User: The target is NifX, a nitrogen fixation protein from Paenibacillaceae, possibly just one domain of it.

Target sequence: MKVAFASKDGKRIDAHFGQCSSFSIFELKEEKYRWLESRTVHADSDTDEHDIRVARRVESIGDCTLLFVSSIGNDAVKQLMKDGIMILKVEPESEVIPQMDGLLNLLRERPPLWLVKAARRAGEWSD

Starting minibinder, 64 residues: SEELREEVEEMEEEVEELAMEVTGDPEVVRAMIRRIRERAGGNPRRYLIYLILARFFLENFLAQ

Modelled complex:
């Protein structure tokens, strides 16, 4: 799955979603992650309405599953949810790599209890 | 497989309820579920995993 960060420099999550100039894109696969690209958003016109600016950014990350962002408005939340993109709002200036490490650790080392129970009920997990 | 089907149905309902709490708009909820299904590519185990992720992030969003 692909993970997007609202980050200008790829290091810190530093932008409001509707004003973000680029997204840092990672791939999360098989208990690993790797950086894929920096995705530059097409320049806004000074006369663009808010909803056009939001739509441009939503389209830019339309292939992603997760978005990490420091600030986001309700209209953007609704549009991203329509595309099945899950949103995590983090403190401004949070570091990108520690967030990816945290996500990987959550999925690897501390699986939710319901998943462990489901695997045991299936009885076939040893394969 | 019957057990997996039941797990999917239960989780889907929970996700729909949480998404409704976040957005207040049933059209957004239906669109979100459609997208998650599309990503799963007809694989019910993948669909369940995506639903579980959605539940986790929706709960986190509501807690803020």
């Amino acid at each position: 799955m692909k993970v997007a960060f609202a980050s200008k420099d790829g290091k810190r999550i530093d932008a409001h979603f509707g004003q973000c100039s680029s997204f840092s894109i990672f791939e999360l696969k098989e208990e690993k992650y790797r950086w894929l690209e920096s995705r530059t958003v097409h320049a806004d016109s000074d006369t663009d309405e808010h909803d056009i600016r939001v739509a441009r950014r939503v389209e830019s990350i339309g292939d992603c599953t997760l978005l990490f962002v420091s600030s986001i408005g309700n209209d953007a939340v609704k549009q991203l949810m329509k595309d099945g993109i899950m949103i995590l709002k983090v403190e401004p200036e949070s570091e990108v790599i520690p967030q990816m490490d945290g996500l990987l650790n959550l999925l690897r080392e501390r699986p939710p209890l319901w998943l462990v129970k489901a695997a045991r009920r299936a009885g076939e997990w040893s394969d | 497989s019957e057990e997996l089907r039941e797990e999917v149905e239960e989780m889907e309902e929970e996700v729909e309820e949480l998404a409704m709490e976040v957005t207040g708009d049933p059209e957004v909820v239906r669109a979100m579920i459609r997208r998650i299904r599309e990503r799963a590519g007809g694989n019910p185990r993948r669909y369940l995993i995506y639903l579980i992720l959605a539940r986790f992030f929706l709960e986190n969003f509501l807690a803020q």

What is the site like?

Reply: It centers on a target strand carrying Met86, Ile87, Leu88 and Lys89, the loop at Gly84, and a helix bearing Met81 and Lys82. The target's Met1, Leu106 and Leu107 lie alongside. The binder has three helices and meets the site mainly with its second and third.

All structures and binding changes here are computed predictions, not laboratory measurements. Each candidate mutates the baseline, the best binder so far, and replaces it only if it comes out ahead.

User: What is the expected binding outcome of Ala19 to Gly, Val22 to Ala and Ala31 to Lys?

Reply: Probably greatly diminished binding. The smaller residues at 19 and 22 on helix 1 lose their light contact with the target's Met81. On helix 2, Lys31 rests against the target's Lys82 as alanine does, but brings like charges together. The binder shifts, and both repulsion and lost packing may contribute.

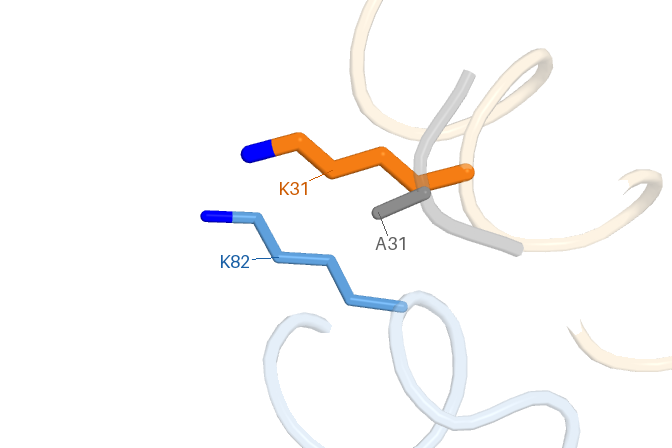
Ala31 to Lys beside target Lys82, with the old side chain gray, the new one orange and target residues blue. The close-ups each come from a single predicted structure, whose polar contacts are dashed; only those that persist from model to model count as bonds in the text.

User: Does the candidate with Ile36 to Trp, Ile49 to Thr and Ala54 to Gly lose or gain affinity?

Reply: It gains a great deal of predicted affinity, and all three mutations enter the baseline. Ile36 on helix 2 has no lasting target contact, whereas tryptophan lies against the target's Gly84 and Met86 and hydrogen-bonds to the Gly84 backbone. A broad ring with an NH donor suits such an exposed stretch of main chain.

On helix 3, Thr49 newly grazes the target's Met1 and Leu107, and Gly54 eases off its Met86. The binder also repositions, adding helix 1 contacts, so the tryptophan cannot take sole credit.

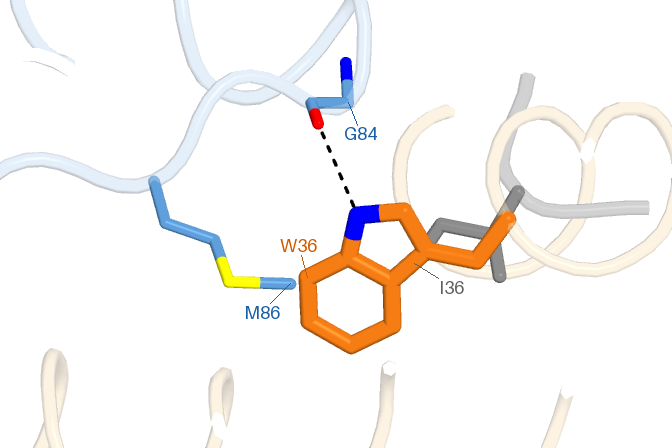
Ile36 to Trp with target Gly84 and Met86.

User: Is binding enhanced by Glu6 to Gln, Glu10 to Arg and Phe56 to Asn?

Reply: No, predicted binding is essentially unaltered, so the baseline stays. Position 6 is off the interface. Arg10 gives up a salt bridge to the target's Lys117, and Asn56 keeps the target's Leu106 but loses Leu88. Neither lost contact appears essential.

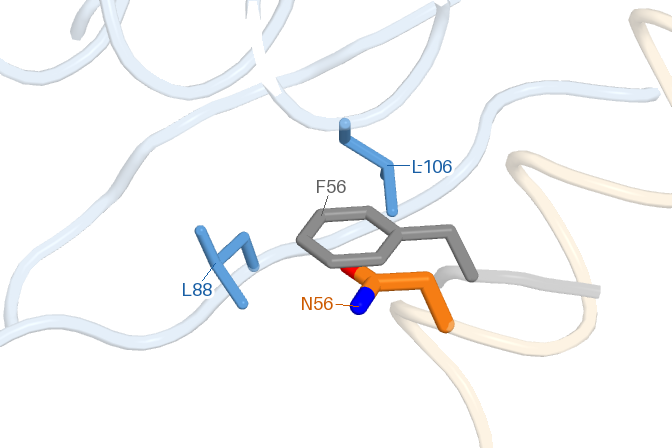
Phe56 to Asn with target Leu88 and Leu106.

User: Where do Met11 to Asp, Trp36 to Thr and Thr49 to Leu land relative to the baseline?

Reply: Far below it in predicted binding. Thr36 only skims the target's Gly84, losing the hydrogen bond and the packing on Met86. Leu49 loses threonine's faint contacts, and position 11 has none either way. Removing the ring is a plausible cause, though it is not isolated.

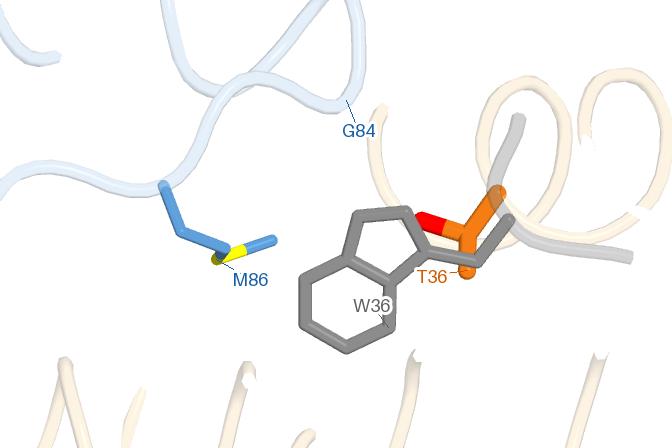
Trp36 to Thr with target Gly84 and Met86.

User: Which way does binding move with Glu6 to Gln, Ala19 to Met and Thr23 to Trp?

Reply: Sharply downward, as modelled. Gln6 stays clear of the target, and Met19 loses alanine's light touch on the target's Met81. Trp23 meets Met81 as threonine does, but the binder shifts and its Tyr50 and Leu53 leave the target's Met86. The added bulk on helix 1 may pry helix 3 away.

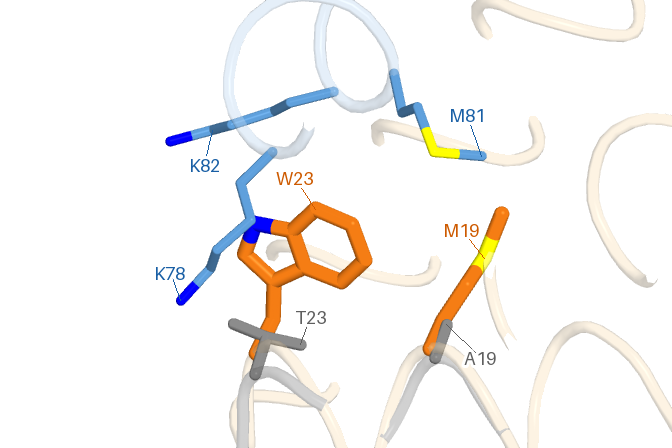
Thr23 to Trp and Ala19 to Met near target Lys78, Met81 and Lys82, with the old binder laid onto the new pose.

User: Are Leu53 to Gly, Leu58 to Phe and Phe61 to Tyr likely to make the binder stickier?

Reply: No, it is predicted to be much less sticky. Leu53 on helix 3 fits among the target's Met1, Met86 and Leu107. Glycine leaves that greasy patch largely uncovered and may destabilize the helix. Phe58 gains packing on the target's Met81, while Tyr61 keeps its Val77 but loses Lys89.

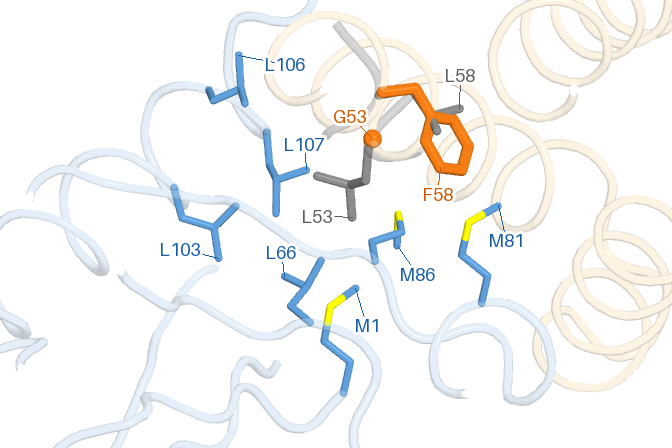
Leu53 to Gly and Leu58 to Phe with target Met1, Met81, Met86 and Leu107.

User: What is expected from Glu6 to Arg, Thr23 to Ala and Phe56 to Val?

Reply: Probably improved binding, making this the new baseline. Arg6 has no steady target contact, Ala23 still sits against the target's Met81, and Val56 holds its Leu106 while loosening from Leu88. The binder's Phe61 gains the target's Ile87. Smaller side chains may let the helices settle better, though no single mutation can be credited.

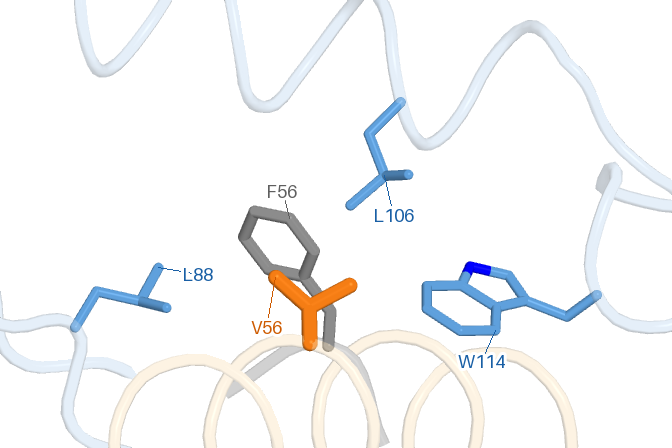
Phe56 to Val with target Leu88, Leu106 and Trp114.

User: Do Arg39 to Val and Ile52 to Phe lose or gain affinity?

Reply: They lose predicted affinity. Arg39 on helix 2 hydrogen-bonds to the backbone of the target's Cys64, Asp83 and Gly84, and short, nonpolar valine reaches none of them. Phe52 trades the target's Pro112 for Leu106 and Arg110, which apparently does not compensate.

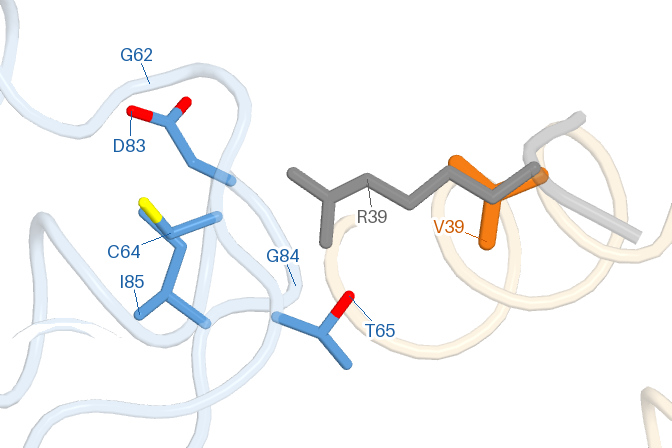
Arg39 to Val with target Cys64, Asp83 and Gly84.

User: Is binding enhanced by Ala23 to Trp, Arg39 to His and Gly54 to Arg?

Reply: No, predicted binding is greatly diminished. No reliable bound arrangement emerges, so the new contacts are unknown. In the baseline, positions 23 and 54 lie next to the target's Met81 and Met86, where large replacements might clash. Histidine also lacks arginine's reach toward the target backbone.

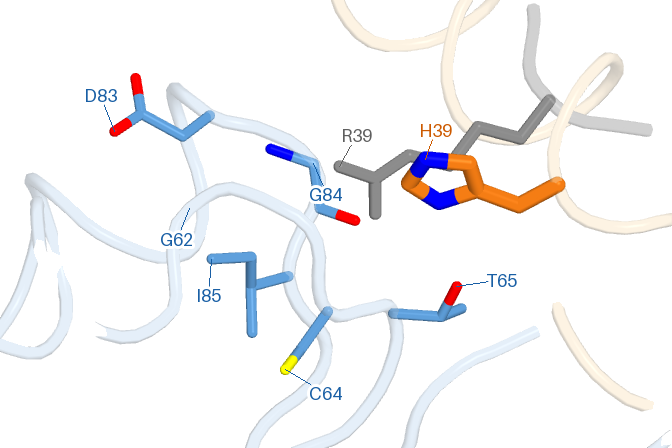
Arg39 to His with target Cys64, Asp83 and Gly84.

User: Where does the candidate with Ala23 to Leu and Phe57 to Tyr land?

Reply: Far below the baseline in the predictions. Leu23 still meets the target's Met81, and Tyr57 on helix 3 keeps phenylalanine's partners, the target's Met81, Met86 and Ile87. However, the binder's Val28 loses Met81 and its Tyr50 loses Met86. Crowding at 23, or a hydroxyl in oily surroundings at 57, could be responsible.

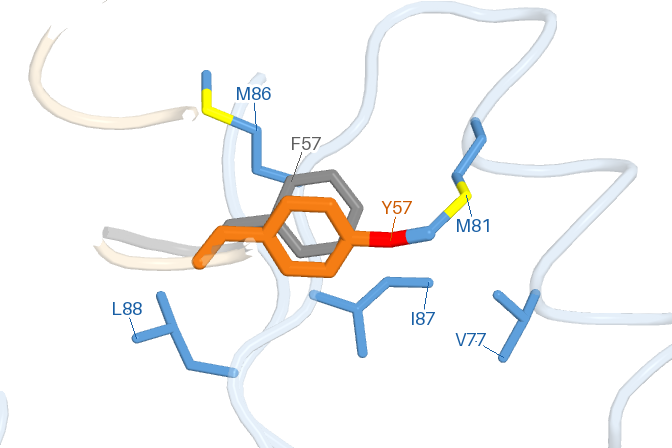
Phe57 to Tyr with target Met81, Met86 and Ile87.

User: In which direction do Trp36 to Ile, Asn43 to Asp and Leu53 to Tyr take binding?

Reply: Steeply downward, according to the prediction. Ile36 loses the tryptophan's hold on the target's Gly84 and Met86. Tyr53 retains the target's Met1 and Leu107 but also loses Met86, while loop position 43 stays off the interface. The binder shifts, perhaps because its grip around Met86 is disrupted from both helices.

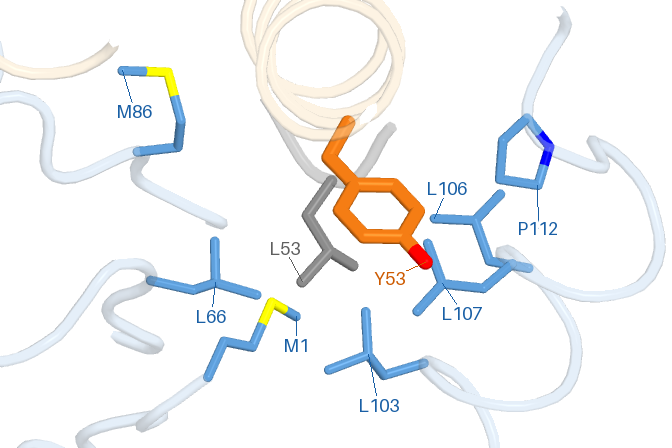
Leu53 to Tyr with target Met1, Met86 and Leu107.

User: Are Pro44 to Glu and Phe61 to Ile likely to make it stickier?

Reply: Yes, it is predicted to be stickier, and both mutations join the baseline. Position 44, at the start of helix 3, has no steady target contact before or after. Ile61 keeps the target's Ile87 and Lys89 but gives up Ile72 and Val77. The contacts do not explain the gain, though they suggest a ring is unnecessary at 61.

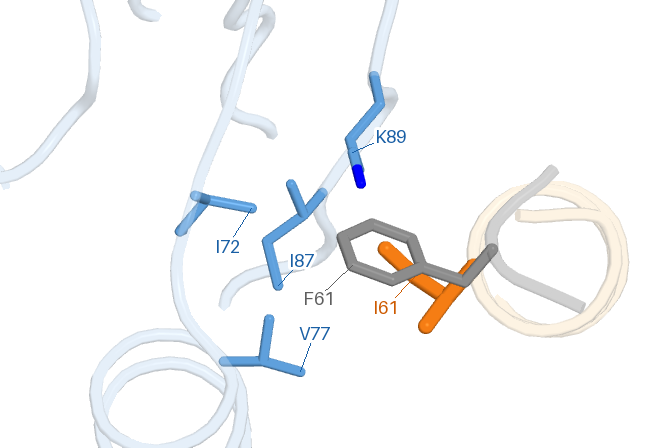
Phe61 to Ile with target Ile72, Val77, Ile87 and Lys89.

User: What is the expected outcome of Val28 to Ile, Arg55 to Lys and Ile61 to Met?

Reply: Probably unchanged binding, so none is kept. Ile28 on helix 2 adds the target's Lys78 to valine's partners, Met81 and Lys82. Met61 keeps the target's Ile87 and exchanges Lys89 for Val77, while position 55 makes no contact. These conservative swaps seem tolerated.

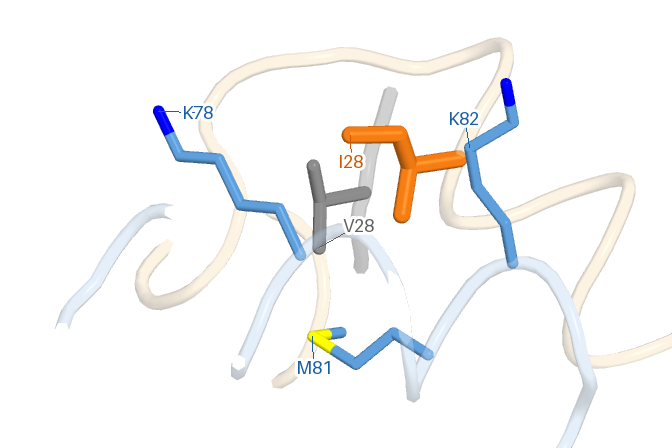
Val28 to Ile with target Lys78, Met81 and Lys82.

User: Is affinity lost or gained with Ala19 to Glu and Phe57 to Leu?

Reply: Much of the predicted affinity is lost, and the binder cannot be placed with confidence. Judging from the baseline, Glu19 would put a charge near the target's nonpolar Met81, and Leu57 might underfill the space against its Met81, Met86 and Ile87.

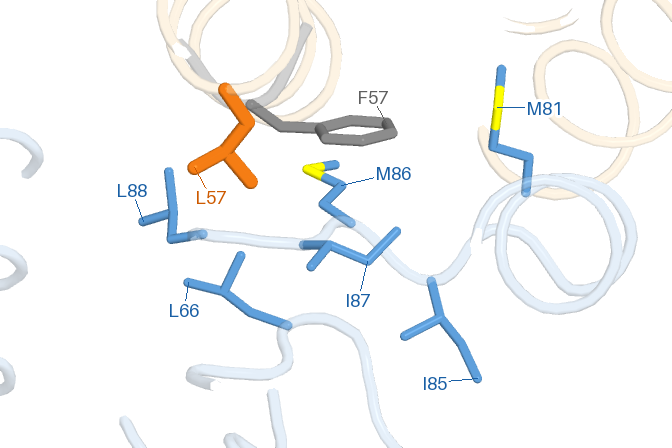
Phe57 to Leu near target Met81, Met86 and Ile87, with the candidate laid onto the earlier design's pose.

User: Do Glu10 to Ser and Arg39 to Tyr enhance binding?

Reply: No, modelled binding is essentially unaltered, and the baseline stands. Position 10 now has no steady contact with either residue. Tyr39 keeps a hydrogen bond to the target's Asp83 backbone and replaces arginine's others with packing on Thr65 and Gly84. Reach and a hydrogen-bond donor may matter more here than charge.

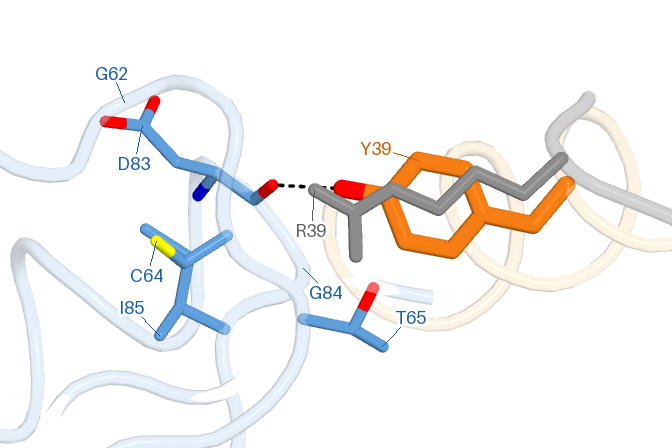
Arg39 to Tyr with target Thr65, Asp83 and Gly84.

User: Where do Leu53 to Phe, Val56 to Ser and Phe57 to Tyr land?

Reply: Far below the baseline in computed binding. Phe53 keeps leucine's partners and adds the target's Leu28, Leu66, Leu103 and Leu106. Yet Tyr57 loses the target's Met81, Ser56 only brushes its Leu106, and the binder's Ile61 leaves the target's Ile87. Wider contact at one position need not mean a better overall fit.

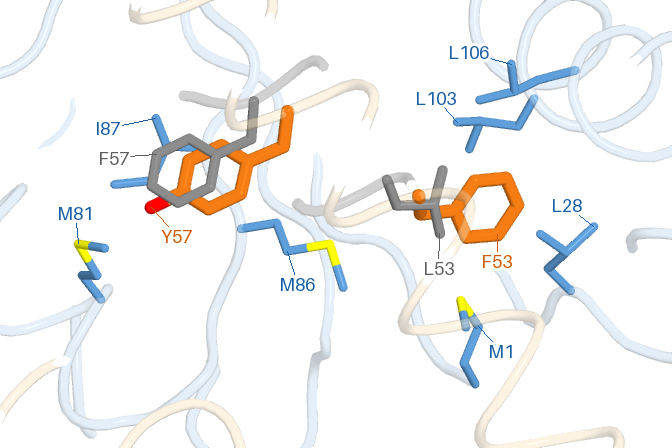
Leu53 to Phe and Phe57 to Tyr with target Met1, Leu28, Met81, Met86, Ile87, Leu103 and Leu106.

User: Which way does binding go with Arg39 to His, Tyr50 to His and Phe57 to Tyr?

Reply: Strongly downward in the prediction. His39 swaps arginine's backbone bonds for a hydrogen bond to the target's Thr65. His50 on helix 3 also bonds to Thr65 and touches the target's Met1, but loses Met86. Tyr57 again loses the target's Met81. The new polar contacts seem a poor trade for that packing.

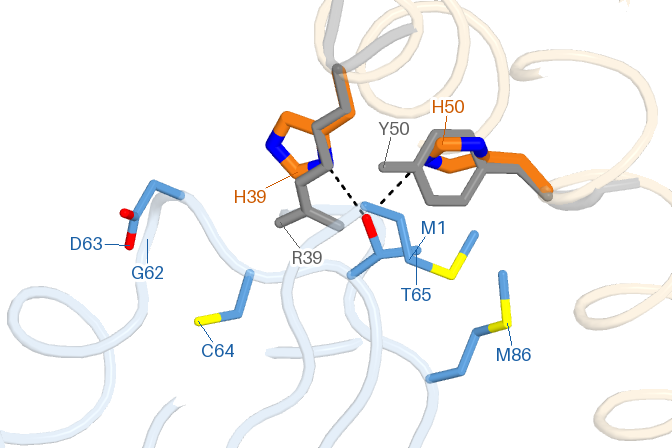
Arg39 to His and Tyr50 to His near target Met1, Cys64, Thr65 and Met86, with the old binder laid onto the new pose.

User: Are Ala23 to Met, Val56 to Ile and Glu59 to Arg likely to add stickiness?

Reply: No, the binder is predicted to be far less sticky. Met23 reaches the target's Lys78 as well as Met81, Ile56 presses more firmly on its Leu106, and position 59 makes no contact. Meanwhile the binder's Val28 loses the target's Met81, and its Asn60 loses Leu88 and a backbone hydrogen bond to Lys89. As with leucine and tryptophan, bulk at 23 may displace neighboring contacts.

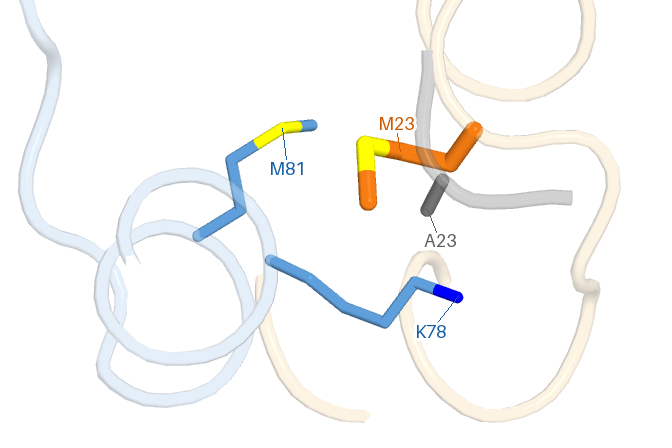
Ala23 to Met with target Lys78 and Met81.

User: Which design is best overall?

Reply: The one carrying Glu6 to Arg, Thr23 to Ala, Ile36 to Trp, Pro44 to Glu, Ile49 to Thr, Ala54 to Gly, Phe56 to Val and Phe61 to Ile. It is predicted to bind far better than the start, with a confidently modelled interface.

Final sequence: SEELRREVEEMEEEVEELAMEVAGDPEVVRAMIRRWRERAGGNERRYLTYLILGRVFLENILAQ

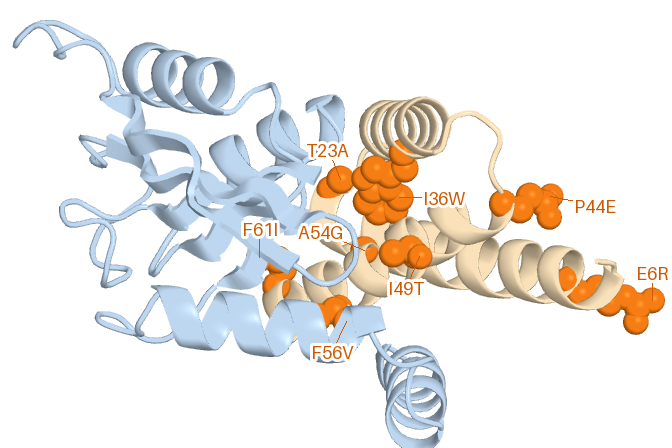
The whole final complex, with the target pale blue, the binder pale orange and side chains that differ from the start as orange spheres.

User: What does this target want from a binder?

Reply: The predictions favor close nonpolar packing around the target's Met81 and Met86, bordered by hydrogen bonds to its backbone. Mutations always come in groups here, so preferences at single positions are inferences.

On binder helix 2, they favor tryptophan at 36, against the target's Gly84 and Met86, and a long hydrogen-bond donor at 39, either arginine or tyrosine. On helix 3, they favor Tyr50, Leu53 and Phe57 around the target's Met86, Asn60 bonding to its Lys89 backbone, and isoleucine or methionine at 61. On helix 1, they favor alanine at 19 and 23, beside the target's Met81.

They weigh against bulk at binder position 23, shrinking Trp36, valine or histidine at 39, glycine or rings at 53, and tyrosine or leucine at 57. A positive charge facing the target's Lys82 is also suspect.